The starting design was an antibody Fv modelled against a patch of helices and loops on a DUF7674 domain-containing protein from Flavobacterium. All structures and verdicts on binding here came from computation, not measurement.

Target sequence: MKNQVKSSCAKAVQFAEITKSLIRKGNIIRVKKCLGIAEQLLITGNAETKNVITNIYLFSVSTFITIRNCSISNLFPQTLHKEYIKHINPSGV

Starting design: VH: QVQLVQSGAEVKKPGASVKVSCKASGYTFTDYNIHWVRQAPGQGLEWMGYINPYNGKTKYNEKFKGKATMTSDTSASTAYMELSSLRSDDTAVYYCARRIPFLLRLDYWGQGTTVTVSS VL: DIVMTQSPSTLSASVGDRVTITCKASQSISKYLAWYQQKPGKAPKLLISDASTLESGVPSRFSGSGSGTEFTLTISSLQPDDFATYFCQQMIKGKITFGQGTKLEIK

Structure prediction before any mutation:
Amino acid sequence: MKNQVKSSCAKAVQFAEITKSLIRKGNIIRVKKCLGIAEQLLITGNAETKNVITNIYLFSVSTFITIRNCSISNLFPQTLHKEYIKHINPSGV
Amino acid sequence: QVQLVQSGAEVKKPGASVKVSCKASGYTFTDYNIHWVRQAPGQGLEWMGYINPYNGKTKYNEKFKGKATMTSDTSASTAYMELSSLRSDDTAVYYCARRIPFLLRLDYWGQGTTVTVSS
Amino acid sequence: DIVMTQSPSTLSASVGDRVTITCKASQSISKYLAWYQQKPGKAPKLLISDASTLESGVPSRFSGSGSGTEFTLTISSLQPDDFATYFCQQMIKGKITFGQGTKLEIK
Repeated sequence: MKNQVKSSCAKAVQFAEITKSLIRKGNIIRVKKCLGIAEQLLITGNAETKNVITNIYLFSVSTFITIRNCSISNLFPQTLHKEYIKHINPSGV
Repeated sequence: QVQLVQSGAEVKKPGASVKVSCKASGYTFTDYNIHWVRQAPGQGLEWMGYINPYNGKTKYNEKFKGKATMTSDTSASTAYMELSSLRSDDTAVYYCARRIPFLLRLDYWGQGTTVTVSS
Repeated sequence: DIVMTQSPSTLSASVGDRVTITCKASQSISKYLAWYQQKPGKAPKLLISDASTLESGVPSRFSGSGSGTEFTLTISSLQPDDFATYFCQQMIKGKITFGQGTKLEIK
């Protein structure tokens, strides 16, 4: 159980780093694929998977892009976008 | 191959309007914001604003609010900028340029459209 | 708004010279600065992003450095194709501002 949890966290960190690397390279096709995978994991994943995608993957990727204060609605899938909005507006009002 | 092709040069009288087009090819049009930049004769580059063709949202440089209207037609992969109530100081070359999502730079530019406003 | 100030406004140089163009921001923009080259009658071309990253196809004689408020573009050995106007650009908070440009002329 603990080894599987650590593996999920490590995988989410690696997935975020891959996504950020693709963003730096401007490989938008592959960035869209990564965001699509994250979306499916948010929809169909177990509680552990949803937690690491929200709190590790999305936090890392959103921190990377938030400094630019740019619109991101072009590429973010719907569920992932809703979670991103919660990160930048935690009060919800 | 990514390409932005703009409409041809325009000569207009003061008070008229002009609509400049920017047709995109070689990529998914709705994935990238389109920015408009002007350059008056002998001058530097001045950012006018952008449109997000995915959802139609725009952001304007305050200087051009009420002067410029940016739109897009996703079925034609084309962005438009309309300038209203033209004055002689609107004479410039107008460029469209595409922004890489999440990055702070314009990677492909149209060839420019010269708009000349004279009596 | 962030004002981008370039120096010099005009620079005269000979083929083979090493030249440096400076861009100052009115407030910190971290490393988020781009450089563009523009030849007469042509659209600007992106050369450098994130202060120091060369775009694909840009000759290695071009380099950029800096962070915070002061940035430089250097051409290590000037070639005939490099005589052009150079602009710096920032896009913090979704607004773009350009430097006023530096015209690099043959001496």

With each chain numbered sequentially, heavy-chain Phe102 in CDR-H3 lay among target Ile23, Ile65, Ile72, Leu75 and Phe76. Heavy-chain Asp31 formed a salt bridge with target Lys32, while CDR-H1 and CDR-H2 hydrogen-bonded to target Asn74. The light chain met target Ile67, Arg68 and Asn69.

## Mutant 1

Heavy-chain T30Y, R99G and F102L replaced a threonine whose backbone bonded to target Asn74, an arginine grazing Cys70 and Ser71, and the phenylalanine in the hydrophobic patch. The mutant came out far behind the starting design in the prediction. It could not be placed reliably, leaving the cause unresolved.

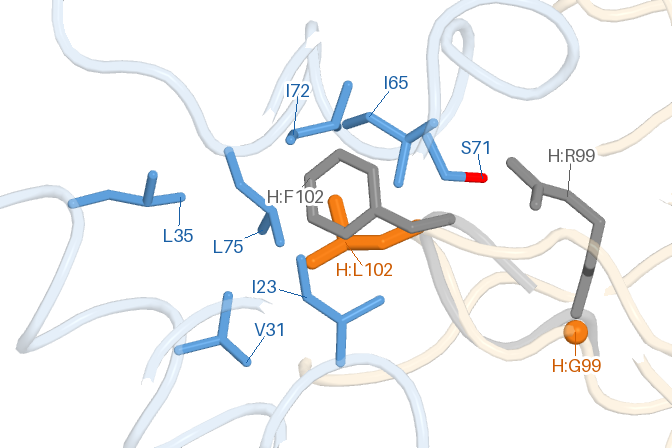
Heavy-chain F102L and R99G are shown near target Ile23, Ser71 and Leu75, with old side chains gray, new ones orange and target residues blue. Only one of the repeated predictions is pictured each time, with dashes for its possible hydrogen bonds; the text follows the consensus of the predictions, so the two can differ.

## Mutant 2

Heavy-chain L104D changed a leucine resting against target Arg68, and light-chain I92T an isoleucine with no lasting target contact. The calculation favored the pair, which became the current lead. Asp104 formed a salt bridge with target Arg68, and Thr92 met target Asn69. Heavy-chain Arg105 gained a hydrogen bond to the target's Arg24 backbone, while heavy-chain Thr30 and Asn33 lost theirs to Asn74. Polar side chains plausibly suited this polar edge, though neither mutation was tested alone.

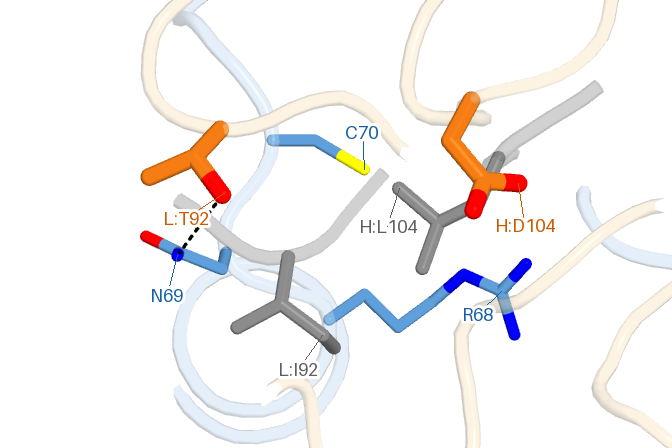
Heavy-chain L104D and light-chain I92T appear beside target Arg68, Asn69 and Cys70.

## Mutant 3

Heavy-chain D31L, P101F and F102Y altered the salt-bridge partner of target Lys32, a proline against Ile28 and Leu75, and the ring in the hydrophobic patch. In silico, the mutant badly underperformed the current lead. No dependable pose emerged; lost charge pairing, added bulk or a buried hydroxyl could each have contributed.

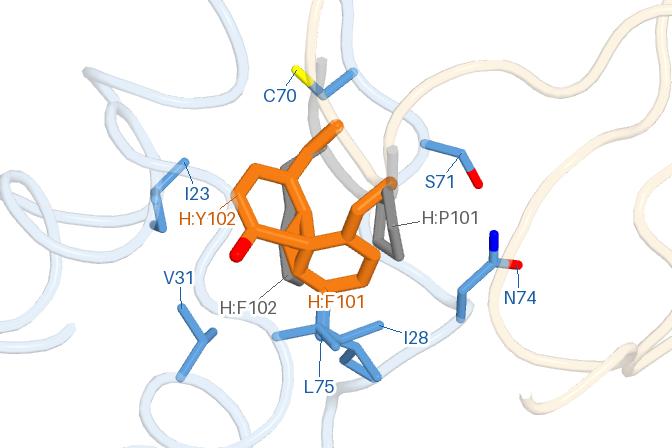
Heavy-chain F102Y and P101F are drawn with target Ile23, Ile28 and Leu75.

## Mutant 4

Light-chain Y32F removed the hydroxyl from a ring lying against target Ile67 and Arg68. This mutant came out ahead in the prediction and became the current lead. Phe32 kept both contacts, although heavy-chain Asp104 lost its salt bridge to Arg68. The contacts did not explain the gain, but a less polar ring may have been cheaper to bury against isoleucine and the aliphatic stem of arginine.

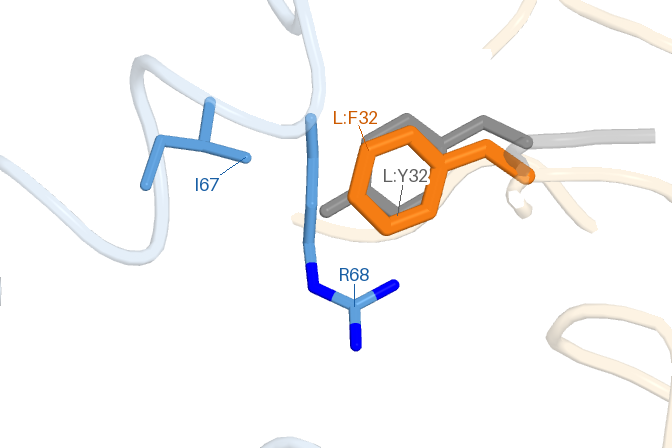
Light-chain Y32F is shown with target Ile67 and Arg68.

## Mutant 5

Heavy-chain Y54N and light-chain F32E replaced aromatic rings, the first touching target Asn74 and the second Ile67 and Arg68. The pair was strongly disfavored by the calculation. Asn54 still touched Asn74, and Glu32 formed a salt bridge with Arg68 but left Ile67. Heavy-chain Phe102 also lost target Leu35, suggesting that new polar bonds did not repay the lost nonpolar contact.

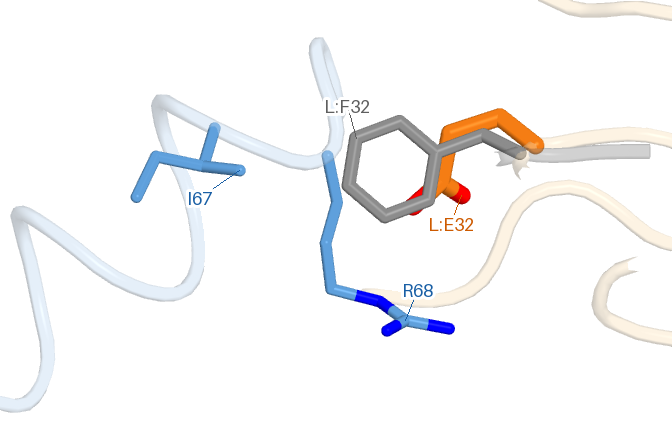
Light-chain F32E appears beside target Ile67 and Arg68.

## Mutant 6

Heavy-chain T30M and D104S changed residues that only brushed target Asn74 and Cys70, respectively, while heavy-chain D31S removed the carboxylate paired with Lys32. The prediction put this mutant far behind the current lead. Its placement was uncertain, but losing the salt bridge was a plausible cost, since serine carries no charge.

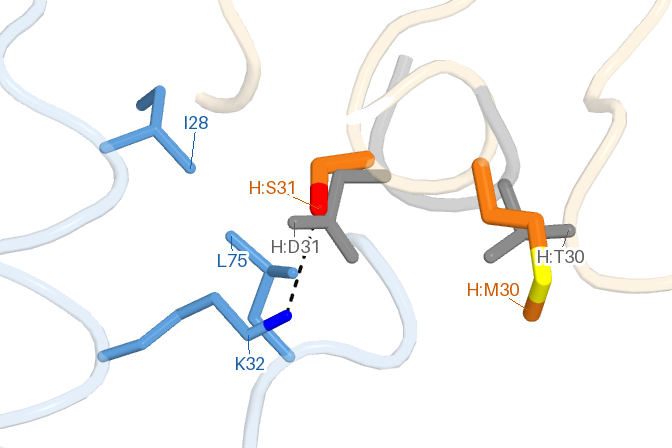
Heavy-chain D31S and T30M are shown with target Ile28, Lys32 and Leu75.

## Mutant 7

Heavy-chain D31A, F102L and D104E changed the partner of target Lys32, the ring reaching Ile23, Leu35 and Phe76, and an aspartate grazing Cys70. The combination underperformed severely in silico and gave no trustworthy pose. Leucine kept the hydrophobic character but perhaps filled the patch poorly, and alanine could not pair with lysine.

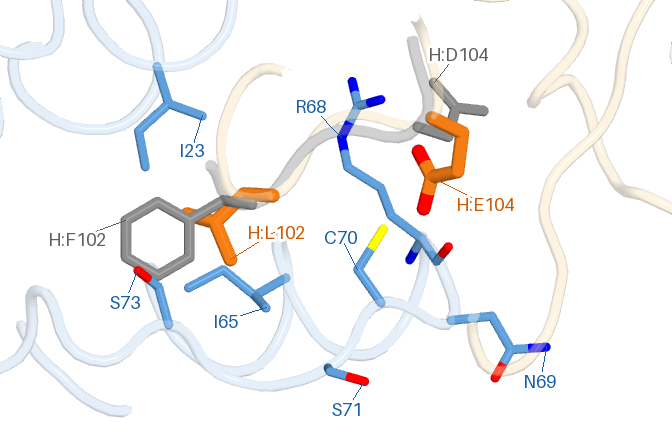
Heavy-chain F102L and D104E are laid onto the earlier design's pose, near target Ile23, Ile65 and Arg68.

## Mutant 8

Heavy-chain F102I and L103Y replaced the central ring and the adjoining leucine, which touched target Ile23, Arg24 and Arg68. The calculation heavily disfavored them. Without a reliable model, a shape mismatch was only a guess: isoleucine branches close to the backbone, and tyrosine needs more room than leucine.

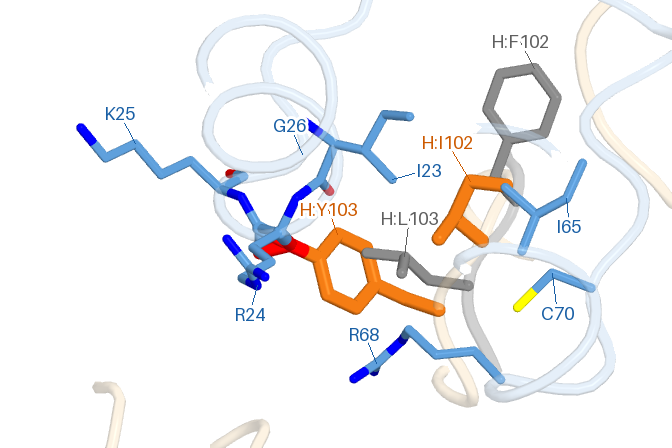
Heavy-chain F102I and L103Y appear with target Ile23, Arg24, Ile65 and Arg68.

## Mutant 9

Heavy-chain F102H and L103G changed the same neighbors, both in contact with target Ile23. This mutant fell far behind in the prediction. The binder shifted, leaving His102 against target Ile23 and Gly26, and Gly103 just skimming Asn69 and Cys70. Heavy-chain Pro101 gained backbone hydrogen bonding to the target, which apparently could not offset withdrawal from much of the hydrophobic patch.

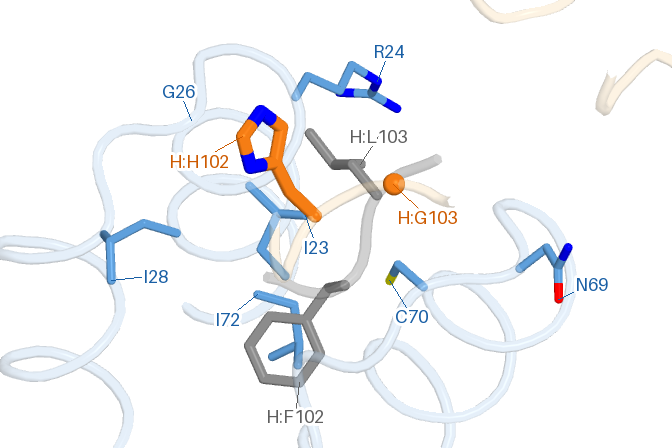
Heavy-chain F102H and L103G are drawn near target Ile23, Gly26, Asn69 and Cys70.

## Mutant 10

Heavy-chain P101Y replaced the proline lying against target Ile28 and Leu75. On its own, it greatly underperformed the current lead in silico. Tyr101 touched target Ile72, Ser73 and Leu75 and hydrogen-bonded to the Leu75 backbone. However, heavy-chain Asp31 lost its packing against Lys32 and Leu75, and heavy-chain Tyr32 lost Ile28. The larger residue probably disturbed the seating of CDR-H1, and the loop may also have missed proline's rigidity.

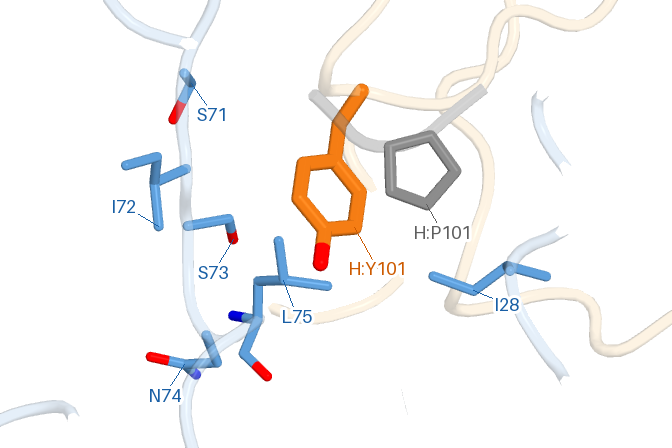
Heavy-chain P101Y is shown among target Ile28, Ile72, Ser73 and Leu75.

## Mutant 11

Heavy-chain R99K exchanged an arginine that had no persistent target contact in the current lead. The two designs came out about level in the prediction, and the mutation was not kept. Lys99 likewise stayed clear of the target, which probably explained the tolerance. Heavy-chain Asp104 regained its salt bridge with target Arg68, without evident benefit.

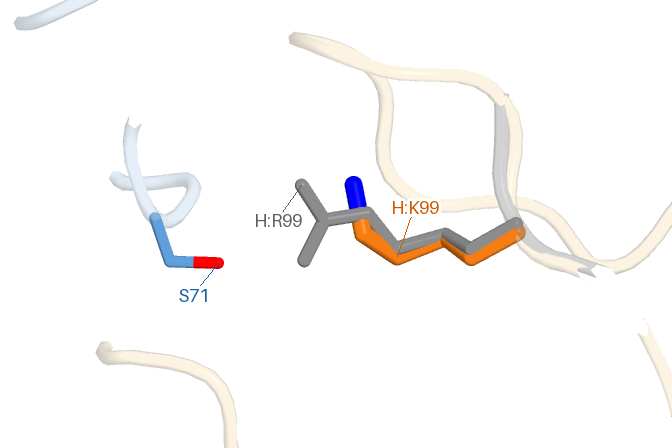
Heavy-chain R99K appears with target Ser71.

## Mutant 12

Heavy-chain L103E, light-chain F32L and light-chain D50E all altered neighbors of target Arg68: the leucine also touched Ile23 and Arg24, the phenylalanine also touched Ile67, and the aspartate supplied a salt bridge. The calculation disfavored the mutant by a wide margin. Its pose was unresolved, though placing a charge beside nonpolar Ile23 may have been one penalty.

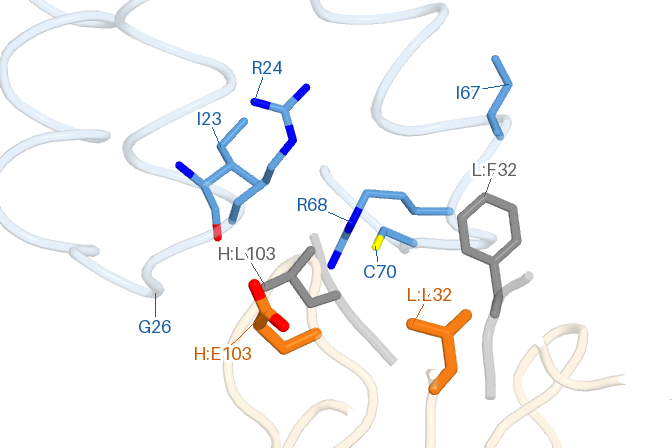
Heavy-chain L103E and light-chain F32L are shown with target Ile23, Ile67 and Arg68.

## Mutant 13

Heavy-chain D31Y and Y32N changed the residues meeting target Lys32 and Ile28, respectively, and light-chain D50E lengthened the acid paired with Arg68. Together they came out far behind in the prediction. No arrangement was convincing, but CDR-H1 had given up both a charge and the ring covering Ile28, either of which might have mattered.

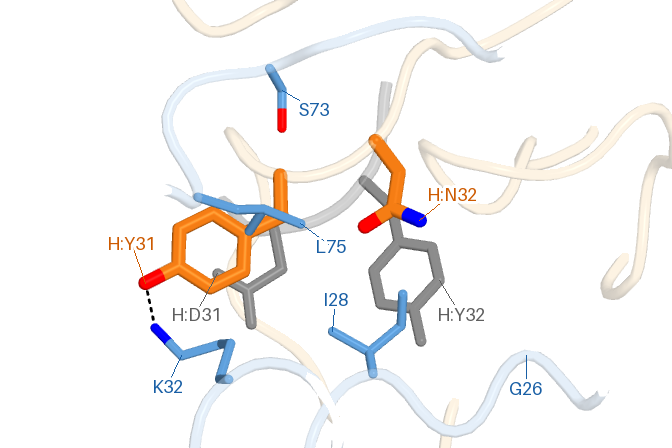
Heavy-chain D31Y and Y32N are drawn beside target Ile28, Lys32 and Leu75.

## Mutant 14

Heavy-chain T28A and light-chain T92L replaced threonines in glancing contact with target Lys32 and Asn69, respectively. The mutant sharply underperformed in silico. Ala28 made no lasting contact, while Leu92 settled against Asn69. Elsewhere, heavy-chain Leu103 lost target Ile23 and Arg24, and heavy-chain Arg105 lost its bond to the Arg24 backbone. These peripheral changes may therefore have unseated part of CDR-H3.

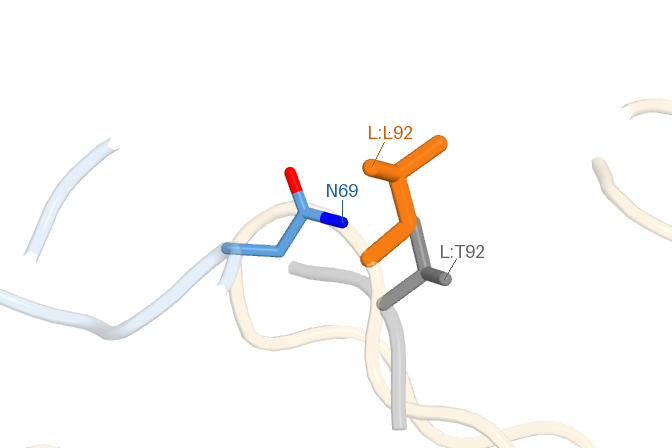
Light-chain T92L appears next to target Asn69.

## Mutant 15

Heavy-chain Y54S removed the ring against target Asn74, and light-chain F32D the ring against Ile67 and Arg68. The calculation strongly disfavored the result and could not settle its pose. As in mutant 5, an acid seemed a poor substitute beside Ile67, but both mutants also lacked heavy-chain Tyr54, so the effects were inseparable.

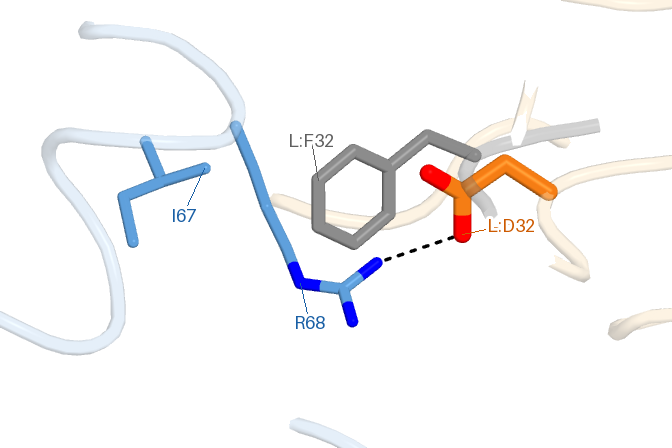
Light-chain F32D is drawn with target Ile67 and Arg68.

## Mutant 16

Heavy-chain T28N, Y32F and F102T changed a threonine grazing target Lys32, a tyrosine against Ile28, and the central phenylalanine. The prediction left this mutant far behind the current lead. Asn28 and Phe32 kept their predecessors' contacts, but the binder moved. Thr102 hydrogen-bonded to the target's Ile23 backbone and touched Ile23, Ile28 and Ile72, giving up Leu35, Ile65, Leu75 and Phe76. Threonine was probably too small to span the patch.

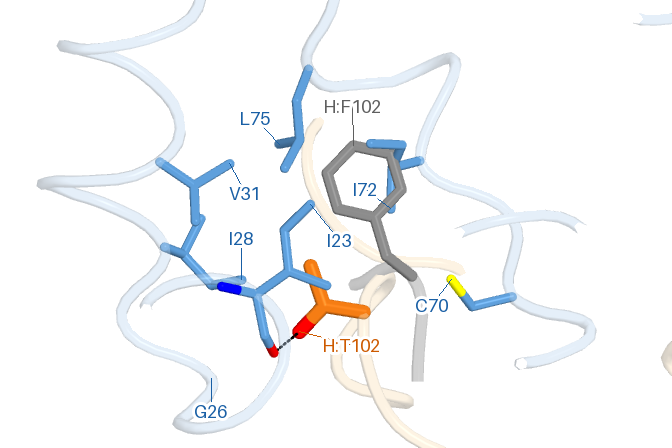
Heavy-chain F102T is shown among target Ile23, Ile28, Ile72 and Leu75.

## Mutant 17

Heavy-chain I100V, D104P and R105Y replaced an isoleucine against target Gly26, an aspartate brushing Cys70, and an arginine that bonded to the Arg24 backbone but lay near the like-charged Arg68. The mutant outperformed the current lead in silico and took its place. Pro104 rested against target Cys70, Val100 made only light contact, and Tyr105 had no steady partner. Heavy-chain Phe102 traded target Ser73 for Ile72. Relief of charge repulsion or a stiffer loop could have helped, but no mutation could be credited individually.

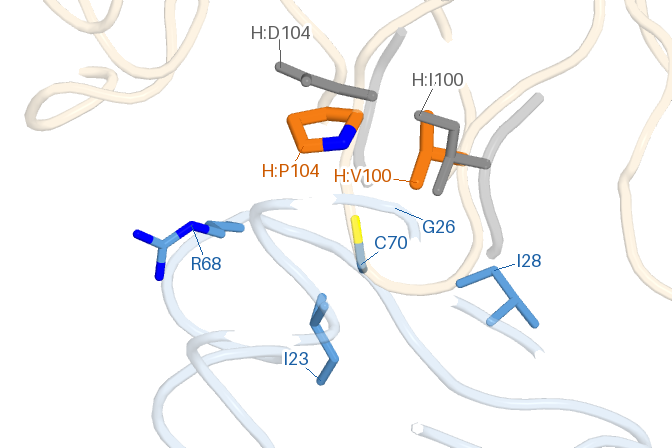
Heavy-chain I100V and D104P appear with target Gly26, Ile28, Arg68 and Cys70.

## Mutant 18

Heavy-chain L103Q and P104H replaced the leucine against target Ile23 and Phe64 and the proline against Cys70. The pair was heavily disfavored by the calculation. Gln103 hydrogen-bonded to target Arg68 and the Ile23 backbone, and His104 to the Arg68 backbone. Meanwhile heavy-chain Phe102 lost target Leu35 and Ile72, and light-chain Phe32 lost Ile67. Added hydrogen bonds again seemed poor compensation for hydrophobic packing.

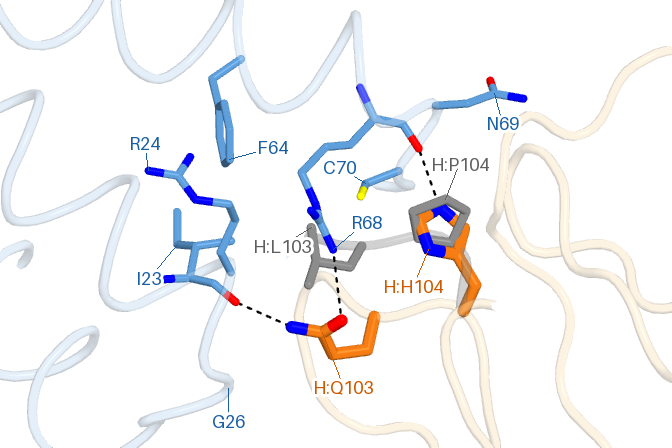
Heavy-chain L103Q and P104H are shown near target Ile23, Phe64, Arg68 and Cys70.

## The final design

Mutant 17 was the best overall, far ahead of the starting design in the prediction and with a confidently modelled interface. It carried heavy-chain I100V, L104P and R105Y, with light-chain Y32F and I92T.

Final design: VH: QVQLVQSGAEVKKPGASVKVSCKASGYTFTDYNIHWVRQAPGQGLEWMGYINPYNGKTKYNEKFKGKATMTSDTSASTAYMELSSLRSDDTAVYYCARRVPFLPYLDYWGQGTTVTVSS VL: DIVMTQSPSTLSASVGDRVTITCKASQSISKFLAWYQQKPGKAPKLLISDASTLESGVPSRFSGSGSGTEFTLTISSLQPDDFATYFCQQMTKGKITFGQGTKLEIK

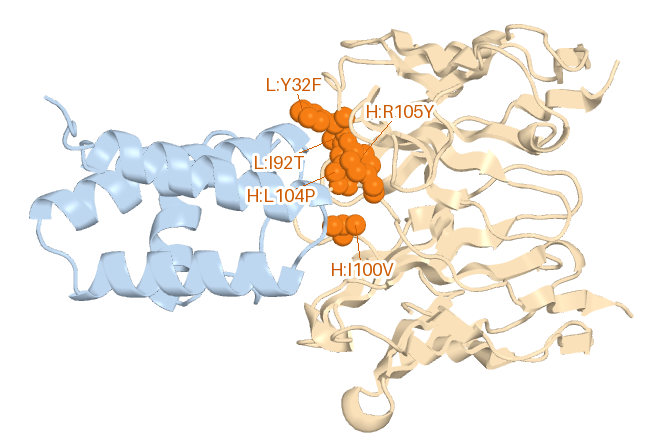
The whole final complex is shown with the target pale blue, the binder pale orange and side chains that differ from the start as orange spheres.

The predictions favored a nonpolar CDR-H3 tip, with heavy-chain Phe102 among target Ile23, Val31, Leu35, Ile65, Ile72, Leu75 and Phe76. Every mutant replacing that phenylalanine fell far behind, although each carried other mutations. Around it, they favored compact heavy-chain Pro101 against target Ile28 and Leu75, and hydrophobic heavy-chain Leu103 against Ile23 and Phe64. Proline at heavy-chain 104 and an uncharged residue at 105 were favored only as part of a group.

At the rim, the preferred designs paired heavy-chain Asp31 with target Lys32 and light-chain Asp50 with Arg68, and kept heavy-chain Tyr32 and Tyr54 against Ile28 and Asn74. The clearest isolated gain was phenylalanine at light-chain 32, over target Ile67 and Arg68. The calculations argued against a bulky residue at heavy-chain 101, against combinations that removed the rim's acids or rings, and against new polar bonds bought at the expense of hydrophobic contact.